Nanobody variants against Phage Tail Protein X

An exposed stretch of β-sheet poses two chemical problems at once: its backbone groups need hydrogen-bond partners when water is displaced, and its side chains need a surface shaped to fit them. The site on Phage Tail Protein X, from Acidaminococcaceae, is of this kind, with short strands carrying tyrosine, threonine and isoleucine between loops. All structures and binding effects here are computed predictions, not measurements.

The target sequence, possibly one domain of the protein, is: MAKTYYTIQGDMWDGIAKKLYDDESGVNALLEVNQQYADIVVFPAGIILDVPDYEKPTPTSLLPPWRR

The starting nanobody is: EVQLVESGGGLVQPGGSLRLSCAASGRTSSIDFMAWYRQAPGKGRELVAGISGIGRPIYADSVKGRFTISRDNAKNTLYLQMNSLRPEDTAVYYCAAITDLGGRVNFEDEGEYDYWGQGTLVTVSS

Backbone model:
């Protein structure tokens, strides 16, 4: 099952990541599979992006080792 | 309203080629994405290929390297060039279109498409 995102005029990488993952840090995952568009700052409508799996870091992974 | 009319289907031997056409009319400026679907006997419809105005085309894995989708915006016509045809490509081929597209989309979901043609039969047989 393909997961895709169809851009709208004015989309930007961080905003797309926020829409898809509720986490702007997901931009790195998006860029990894969409390298051909890496130079776009502001998207036109009509670009088709592949949407990879991405998960926010869990709170446990954010704790220093001595606090686990 | 948008109307879609397919043509170019027929009987072809394995390894042969066909080119399908889909003429769009009506409010064609509102079309954001067009696709070819197919339905083999006794099976559901499946996405074959799709294309937007400025994006690169997408293809089902089963047809990559053999089929080429293109569109002629001046003629409002969608094409599917089918090469190296196989018996499993036998199906009714449908043209489909999406208007007002934006954001997350599943192009493999028939429910995403607003307009459909009536289909053109392609038979690949000896």

Numbering runs sequentially along each chain, without an antibody scheme. At the start, binder Asp32, Ser52 and Leu101 gather around target Tyr6, while Gly103 and Val105 of CDR3 pair with the backbone of target Tyr6 and Thr4. Binder Phe33 and Phe107 cover target Ile48, and binder Arg56 forms a salt bridge with target Asp50. Each variant is made from and compared with the working design, the best so far.

R104L changes a CDR3 arginine that only grazes target Thr4 and Tyr5. The mutation is predicted to stabilize the complex, and it enters the working design. Leu104 lies against target Lys3 and Leu20. Elsewhere, binder Ile58 gains contact with target Ile48, and binder Ile54 loses target Pro44. A compact hydrocarbon probably suits this leucine and the lysine's aliphatic stem better than another positive charge does.

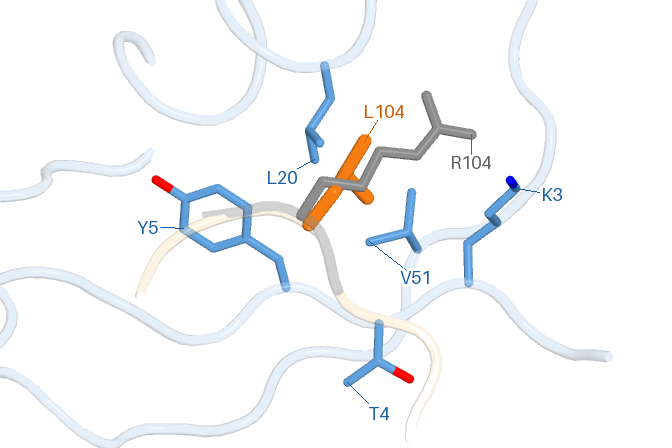
R104L is shown with the old side chain in gray, the new one in orange, and target Lys3, Thr4, Tyr5, Leu20 and Val51 in blue. Only one of the repeated predictions is pictured each time, with dashes for its possible hydrogen bonds; some don't hold up in repeat predictions, and the text doesn't count them.

F107Y adds a hydroxyl to the CDR3 ring resting on target Thr4 and Ile48. The swap is expected to leave a much weaker binder, so Phe107 stays. The variant has no reliable placement on the target, and the cost of burying a hydroxyl is one possible cause.

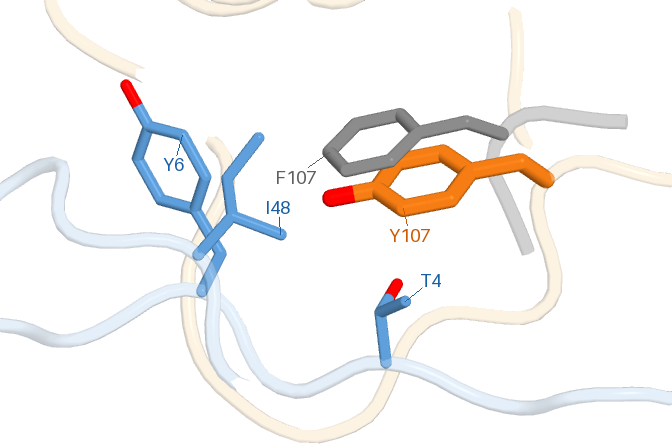
F107Y is shown with target Thr4, Tyr6 and Ile48.

G53M and G103L replace two glycines: Gly53 in CDR2 brushes target Tyr6, and Gly103 hydrogen-bonds to its backbone. Predicted association is strongly disfavored relative to the working design, and neither mutation is kept. No convincing bound arrangement emerges. Either side chain could crowd the interface or strain its loop, and the pair cannot tell us which.

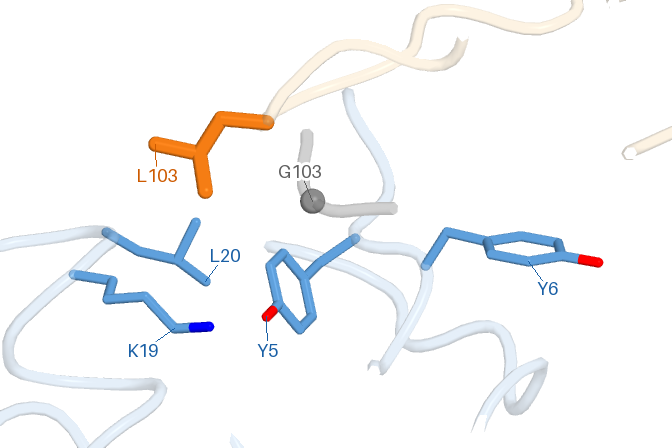
G103L is shown with target Tyr5, Tyr6, Lys19 and Leu20.

L101T puts a shorter, more polar residue in place of the CDR3 leucine leaning on target Tyr6. The computed call on binding is unfavorable, and Leu101 remains. Thr101 still touches that tyrosine, but binder Val105 loses its packing against target Thr4. Leucine may both cover the ring better and help seat the rest of the loop.

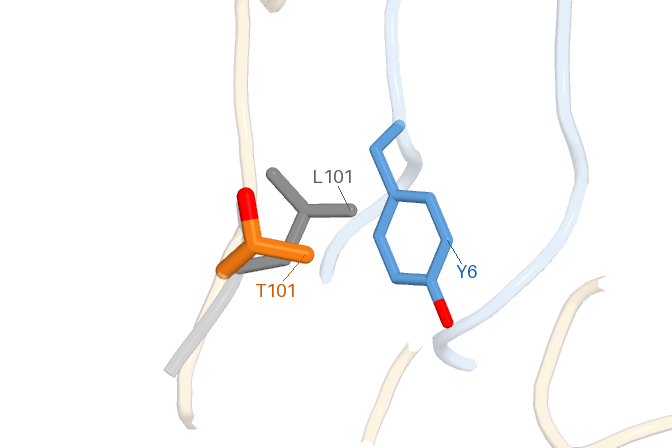
L101T is shown beside target Tyr6.

G103H introduces an imidazole where the binder pairs backbone to backbone with target Tyr6. It is predicted to destabilize the complex severely and is set aside. The nanobody has no well-defined position. Backbone pairing brings the chains close, so I suspect that a bulky side chain has no room, or that the loop needs glycine's unusual torsion angles.

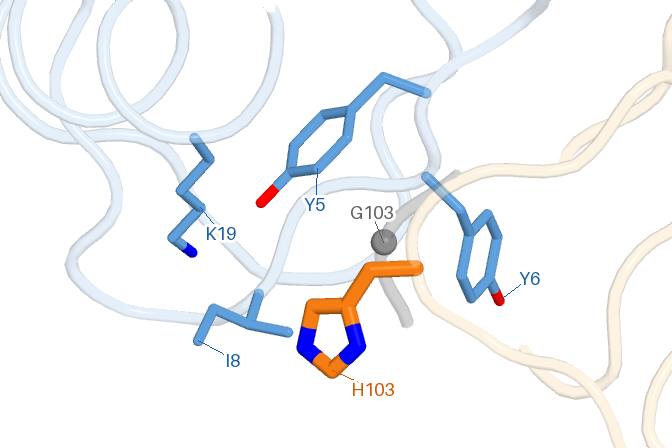
G103H is shown among target Tyr5, Tyr6, Ile8 and Lys19.

G53I places a branched side chain on the CDR2 glycine that lightly touches target Tyr6. The result is modelled as a stronger binder and becomes the working design. Ile53 now hydrogen-bonds to that tyrosine through its own backbone. Since the new contact belongs to the main chain, isoleucine may act by restricting the loop to a useful conformation.

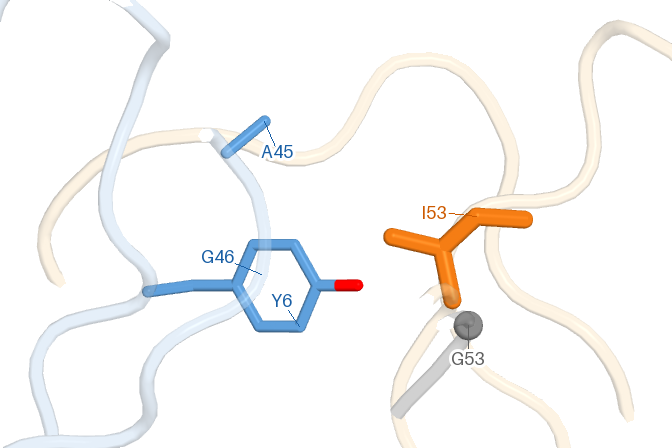
G53I is shown with target Tyr6, Ala45 and Gly46.

S52Y enlarges a CDR2 serine that nestles among target Tyr6, Gly46 and Ile48 and hydrogen-bonds to the Gly46 backbone. For this variant, computed association is heavily disfavored, and serine is retained. There is no trustworthy complex to inspect, but a phenol ring probably cannot fit the space that serine occupies.

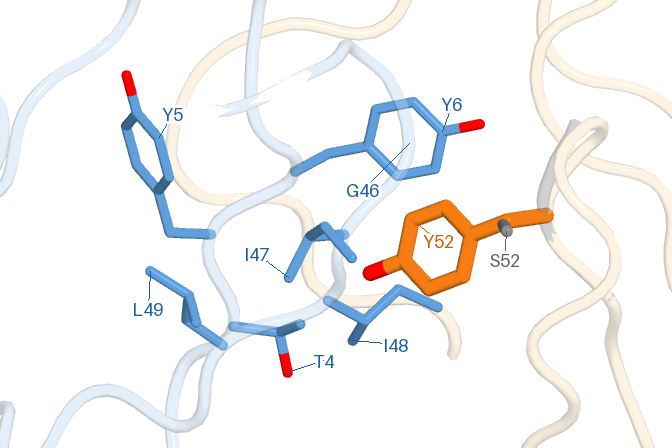
S52Y is laid onto the earlier design's pose, near target Tyr6, Gly46, Ile47 and Ile48.

F33Y and G103K come together, altering the CDR1 ring that now contacts target Tyr6 and Ile48 and the glycine paired with Tyr6. The prediction for binding is very unfavorable, and both are dropped. No dependable geometry is found. Lysine could be enough to explain this, given the histidine result at that position, so the effect of F33Y remains unknown.

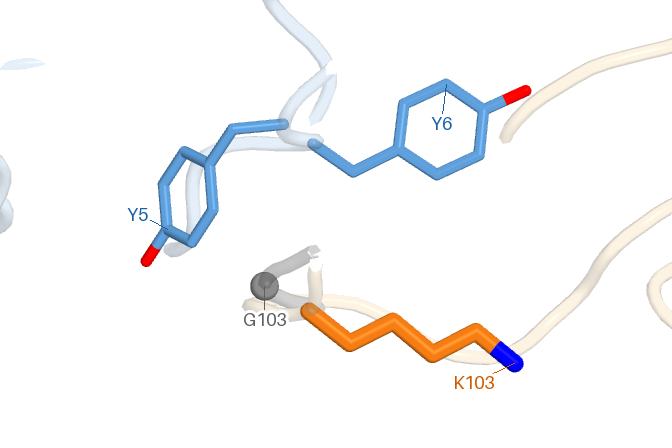
G103K is shown with target Tyr5 and Tyr6.

L104W exchanges the leucine resting against target Leu20 for a broad indole. The mutation is predicted to destabilize the complex greatly, so Leu104 stays. Trp104 still contacts the same target leucine, and the contacts alone do not explain the loss. With leucine ahead of both arginine and tryptophan, the position seems to prefer a nonpolar group of moderate size.

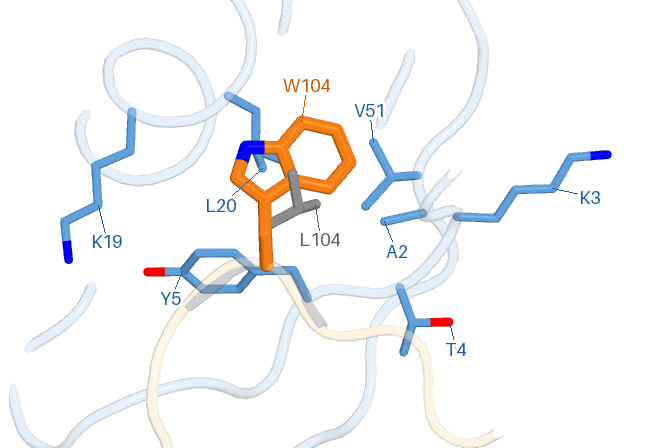
L104W is shown among target residues including Lys3, Tyr5, Lys19, Leu20 and Val51.

G103F and V105S alter both CDR3 residues that pair with the target strand, Gly103 at Tyr6 and Val105 at Thr4, against which the valine also packs. Together they are expected to give a far weaker binder, and neither is carried forward. The binding mode is unresolved. Crowding by phenylalanine and lost packing with serine are both plausible, but cannot be separated here.

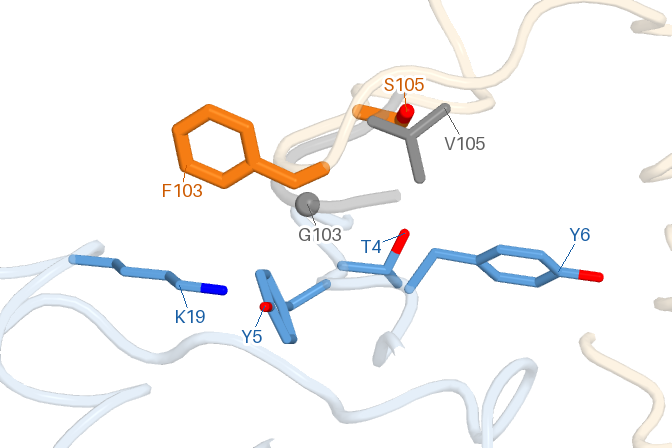
G103F and V105S are shown with target Thr4, Tyr5, Tyr6 and Lys19.

F107Y is now made in the design carrying Ile53, where Phe107 touches target Thr4, Tyr6 and Ile48. Modelled association is strongly disfavored, leaving the working design as it is. This time the variant can be placed: Tyr107 keeps target Thr4 and Ile48 but loses Tyr6, and binder Val105 no longer packs against Thr4. Both tyrosine variants suggest that this snug, largely nonpolar spot accommodates a hydroxyl poorly.

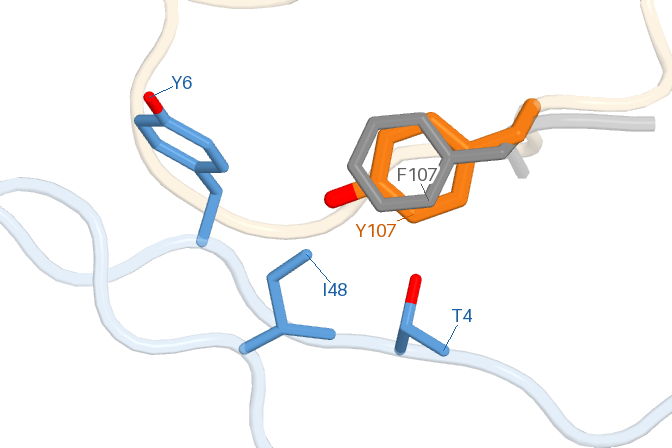
F107Y is shown beside target Thr4, Tyr6 and Ile48.

V105Q substitutes a longer, polar side chain for the valine that lies against target Thr4 and bonds to its backbone. The computed effect on binding is highly unfavorable, and valine is kept. No clear docking results. Valine's β-branched shape favors extended backbone, so it may support strand pairing and local packing in a way glutamine does not.

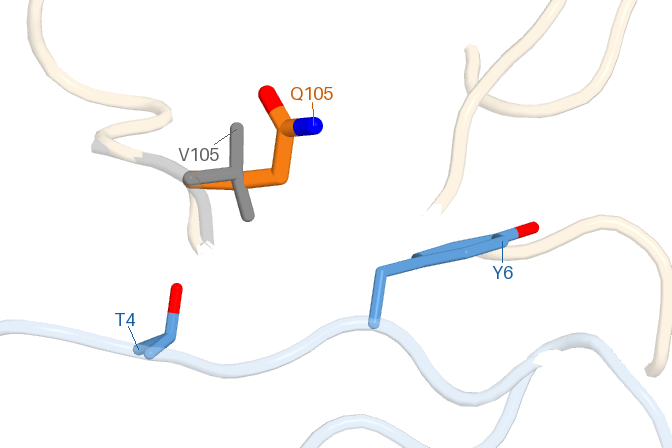
V105Q is shown with target Thr4 and Tyr6.

R56V and D100N remove two charges. In the working design, Arg56 of CDR2 lacks its initial salt bridge and only skims target Tyr37, Gly46 and Ile48, while Asp100 of CDR3 has no persistent target contact. The pair is predicted to stabilize the complex, and both mutations are carried forward. Val56 settles against target Ile48, whereas Asn100 still has no regular partner. The added hydrophobic contact is an attractive explanation, though neither mutation is tested alone.

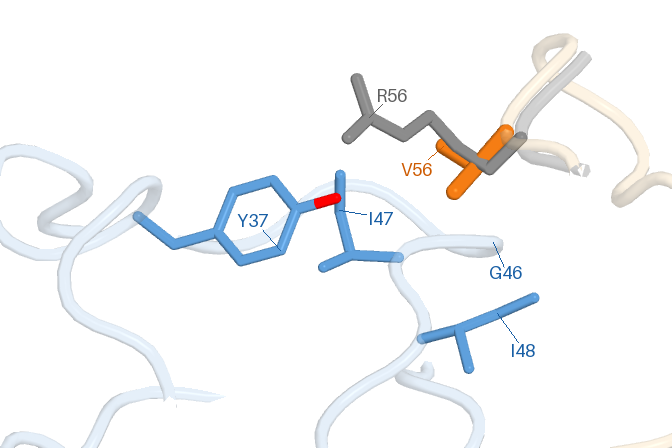
R56V is shown with target Tyr37, Gly46, Ile47 and Ile48.

I53L moves the branch point of the residue whose backbone bonds to target Tyr6. The swap is expected to leave about as good a binder, and the working design keeps isoleucine. Leu53 makes the same hydrogen bond, suggesting that the exact branching matters little to this main-chain contact.

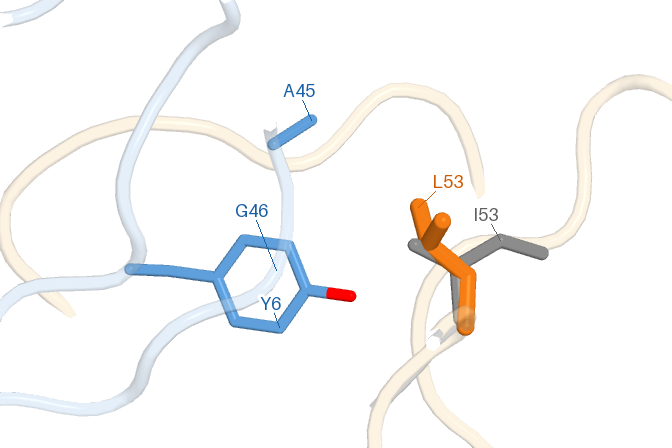
I53L is shown with target Tyr6, Ala45 and Gly46.

S52N puts an amide in place of the small hydroxyl side chain tucked against target Tyr6, Gly46 and Ile48. Predicted association falls far below that of the working design, which keeps Ser52. The variant cannot be positioned with confidence. Asparagine can form hydrogen bonds, as tyrosine can, so serine's advantage probably lies in its size and geometry.

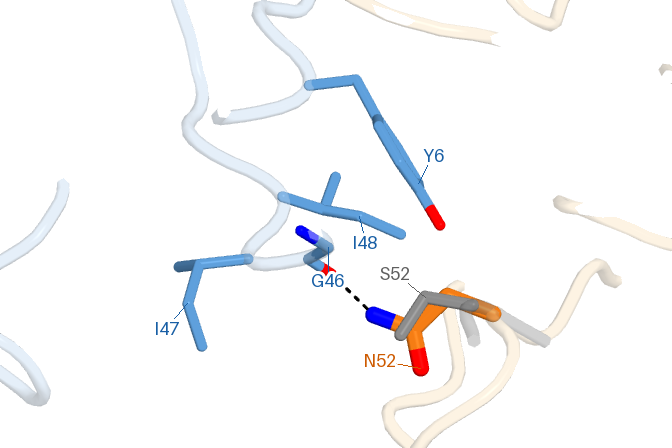
S52N is shown with target Tyr6, Gly46, Ile47 and Ile48.

D32Q and S52R change that same serine along with Asp32 of CDR1, which lies against target Tyr6 and bonds to it through its own backbone. The computed call is strongly unfavorable, and neither is adopted. No credible interface is defined. Arginine probably overfills the serine's space, in line with the other replacements there, but the share due to D32Q is unknown.

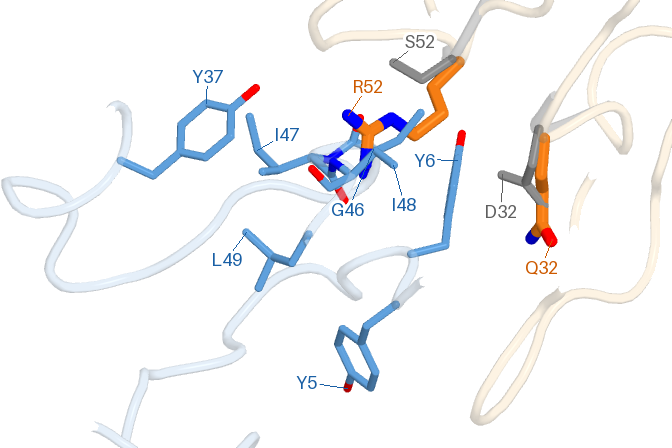
S52R and D32Q are laid onto the earlier design's pose, near target Tyr6, Tyr37, Gly46 and Ile48.

N106D adds a negative charge at a CDR3 position with no lasting target contact. The predicted stability of the complex is essentially unchanged, and Asn106 stays. Asp106 finds no steady partner either, which probably explains the indifference.

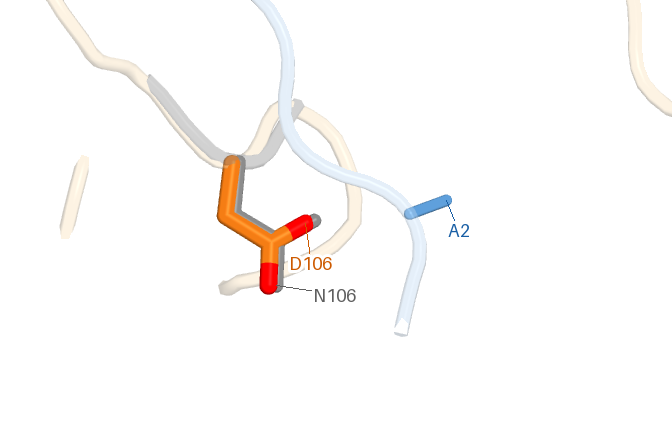
N106D is shown with target Ala2.

L101D and G103D place carboxylates at two positions that meet target Tyr6, the leucine by packing and the glycine by backbone pairing. The variant is modelled as a much weaker binder and is discarded. Its placement is uncertain. Separate mutations have already shown both positions to be sensitive, and stripping water from either charge could add to the cost.

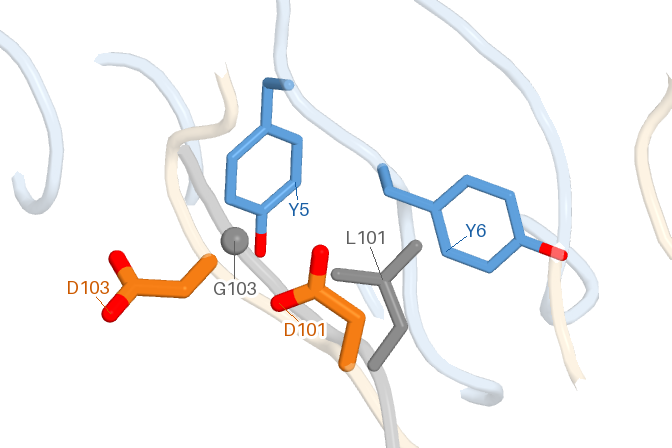
G103D and L101D are shown with target Tyr5 and Tyr6.

The best design overall carries G53I, R56V, D100N and R104L. It has a confidently modelled interface and is predicted to bind far better than the start.

Its sequence is: EVQLVESGGGLVQPGGSLRLSCAASGRTSSIDFMAWYRQAPGKGRELVAGISIIGVPIYADSVKGRFTISRDNAKNTLYLQMNSLRPEDTAVYYCAAITNLGGLVNFEDEGEYDYWGQGTLVTVSS

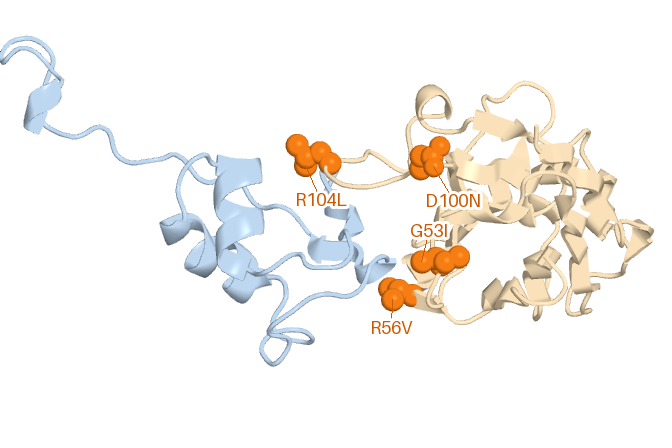
The whole final complex is shown with the target in pale blue, the binder in pale orange, and the side chains that differ from the start as orange spheres.

The predictions favor a binder that pairs with the target backbone at Thr4 and Tyr6 while enclosing the Tyr6 and Ile48 side chains. Binder Gly103 and Val105 supply the pairing, and the small Ser52 reaches the backbone of target Gly46. Around target Tyr6, binder Asp32 and Ile53 offer main-chain hydrogen bonds, with leucine serving about equally at 53, and Leu101 supplies nonpolar cover. Binder Phe33 and Phe107 span target Tyr6 and Ile48. Modest aliphatic groups complete the surface: Ile54 against target Gly46 and Ile47, Val56 and Ile58 against target Ile48, and Leu104 against target Leu20.

In the binder, the predictions argue against enlarging Ser52 or Gly103, making Leu101 or Val105 polar, adding a hydroxyl to Phe107, and placing arginine or tryptophan at 104. They favor small residues where the backbones approach closely and well-fitted nonpolar side chains around them.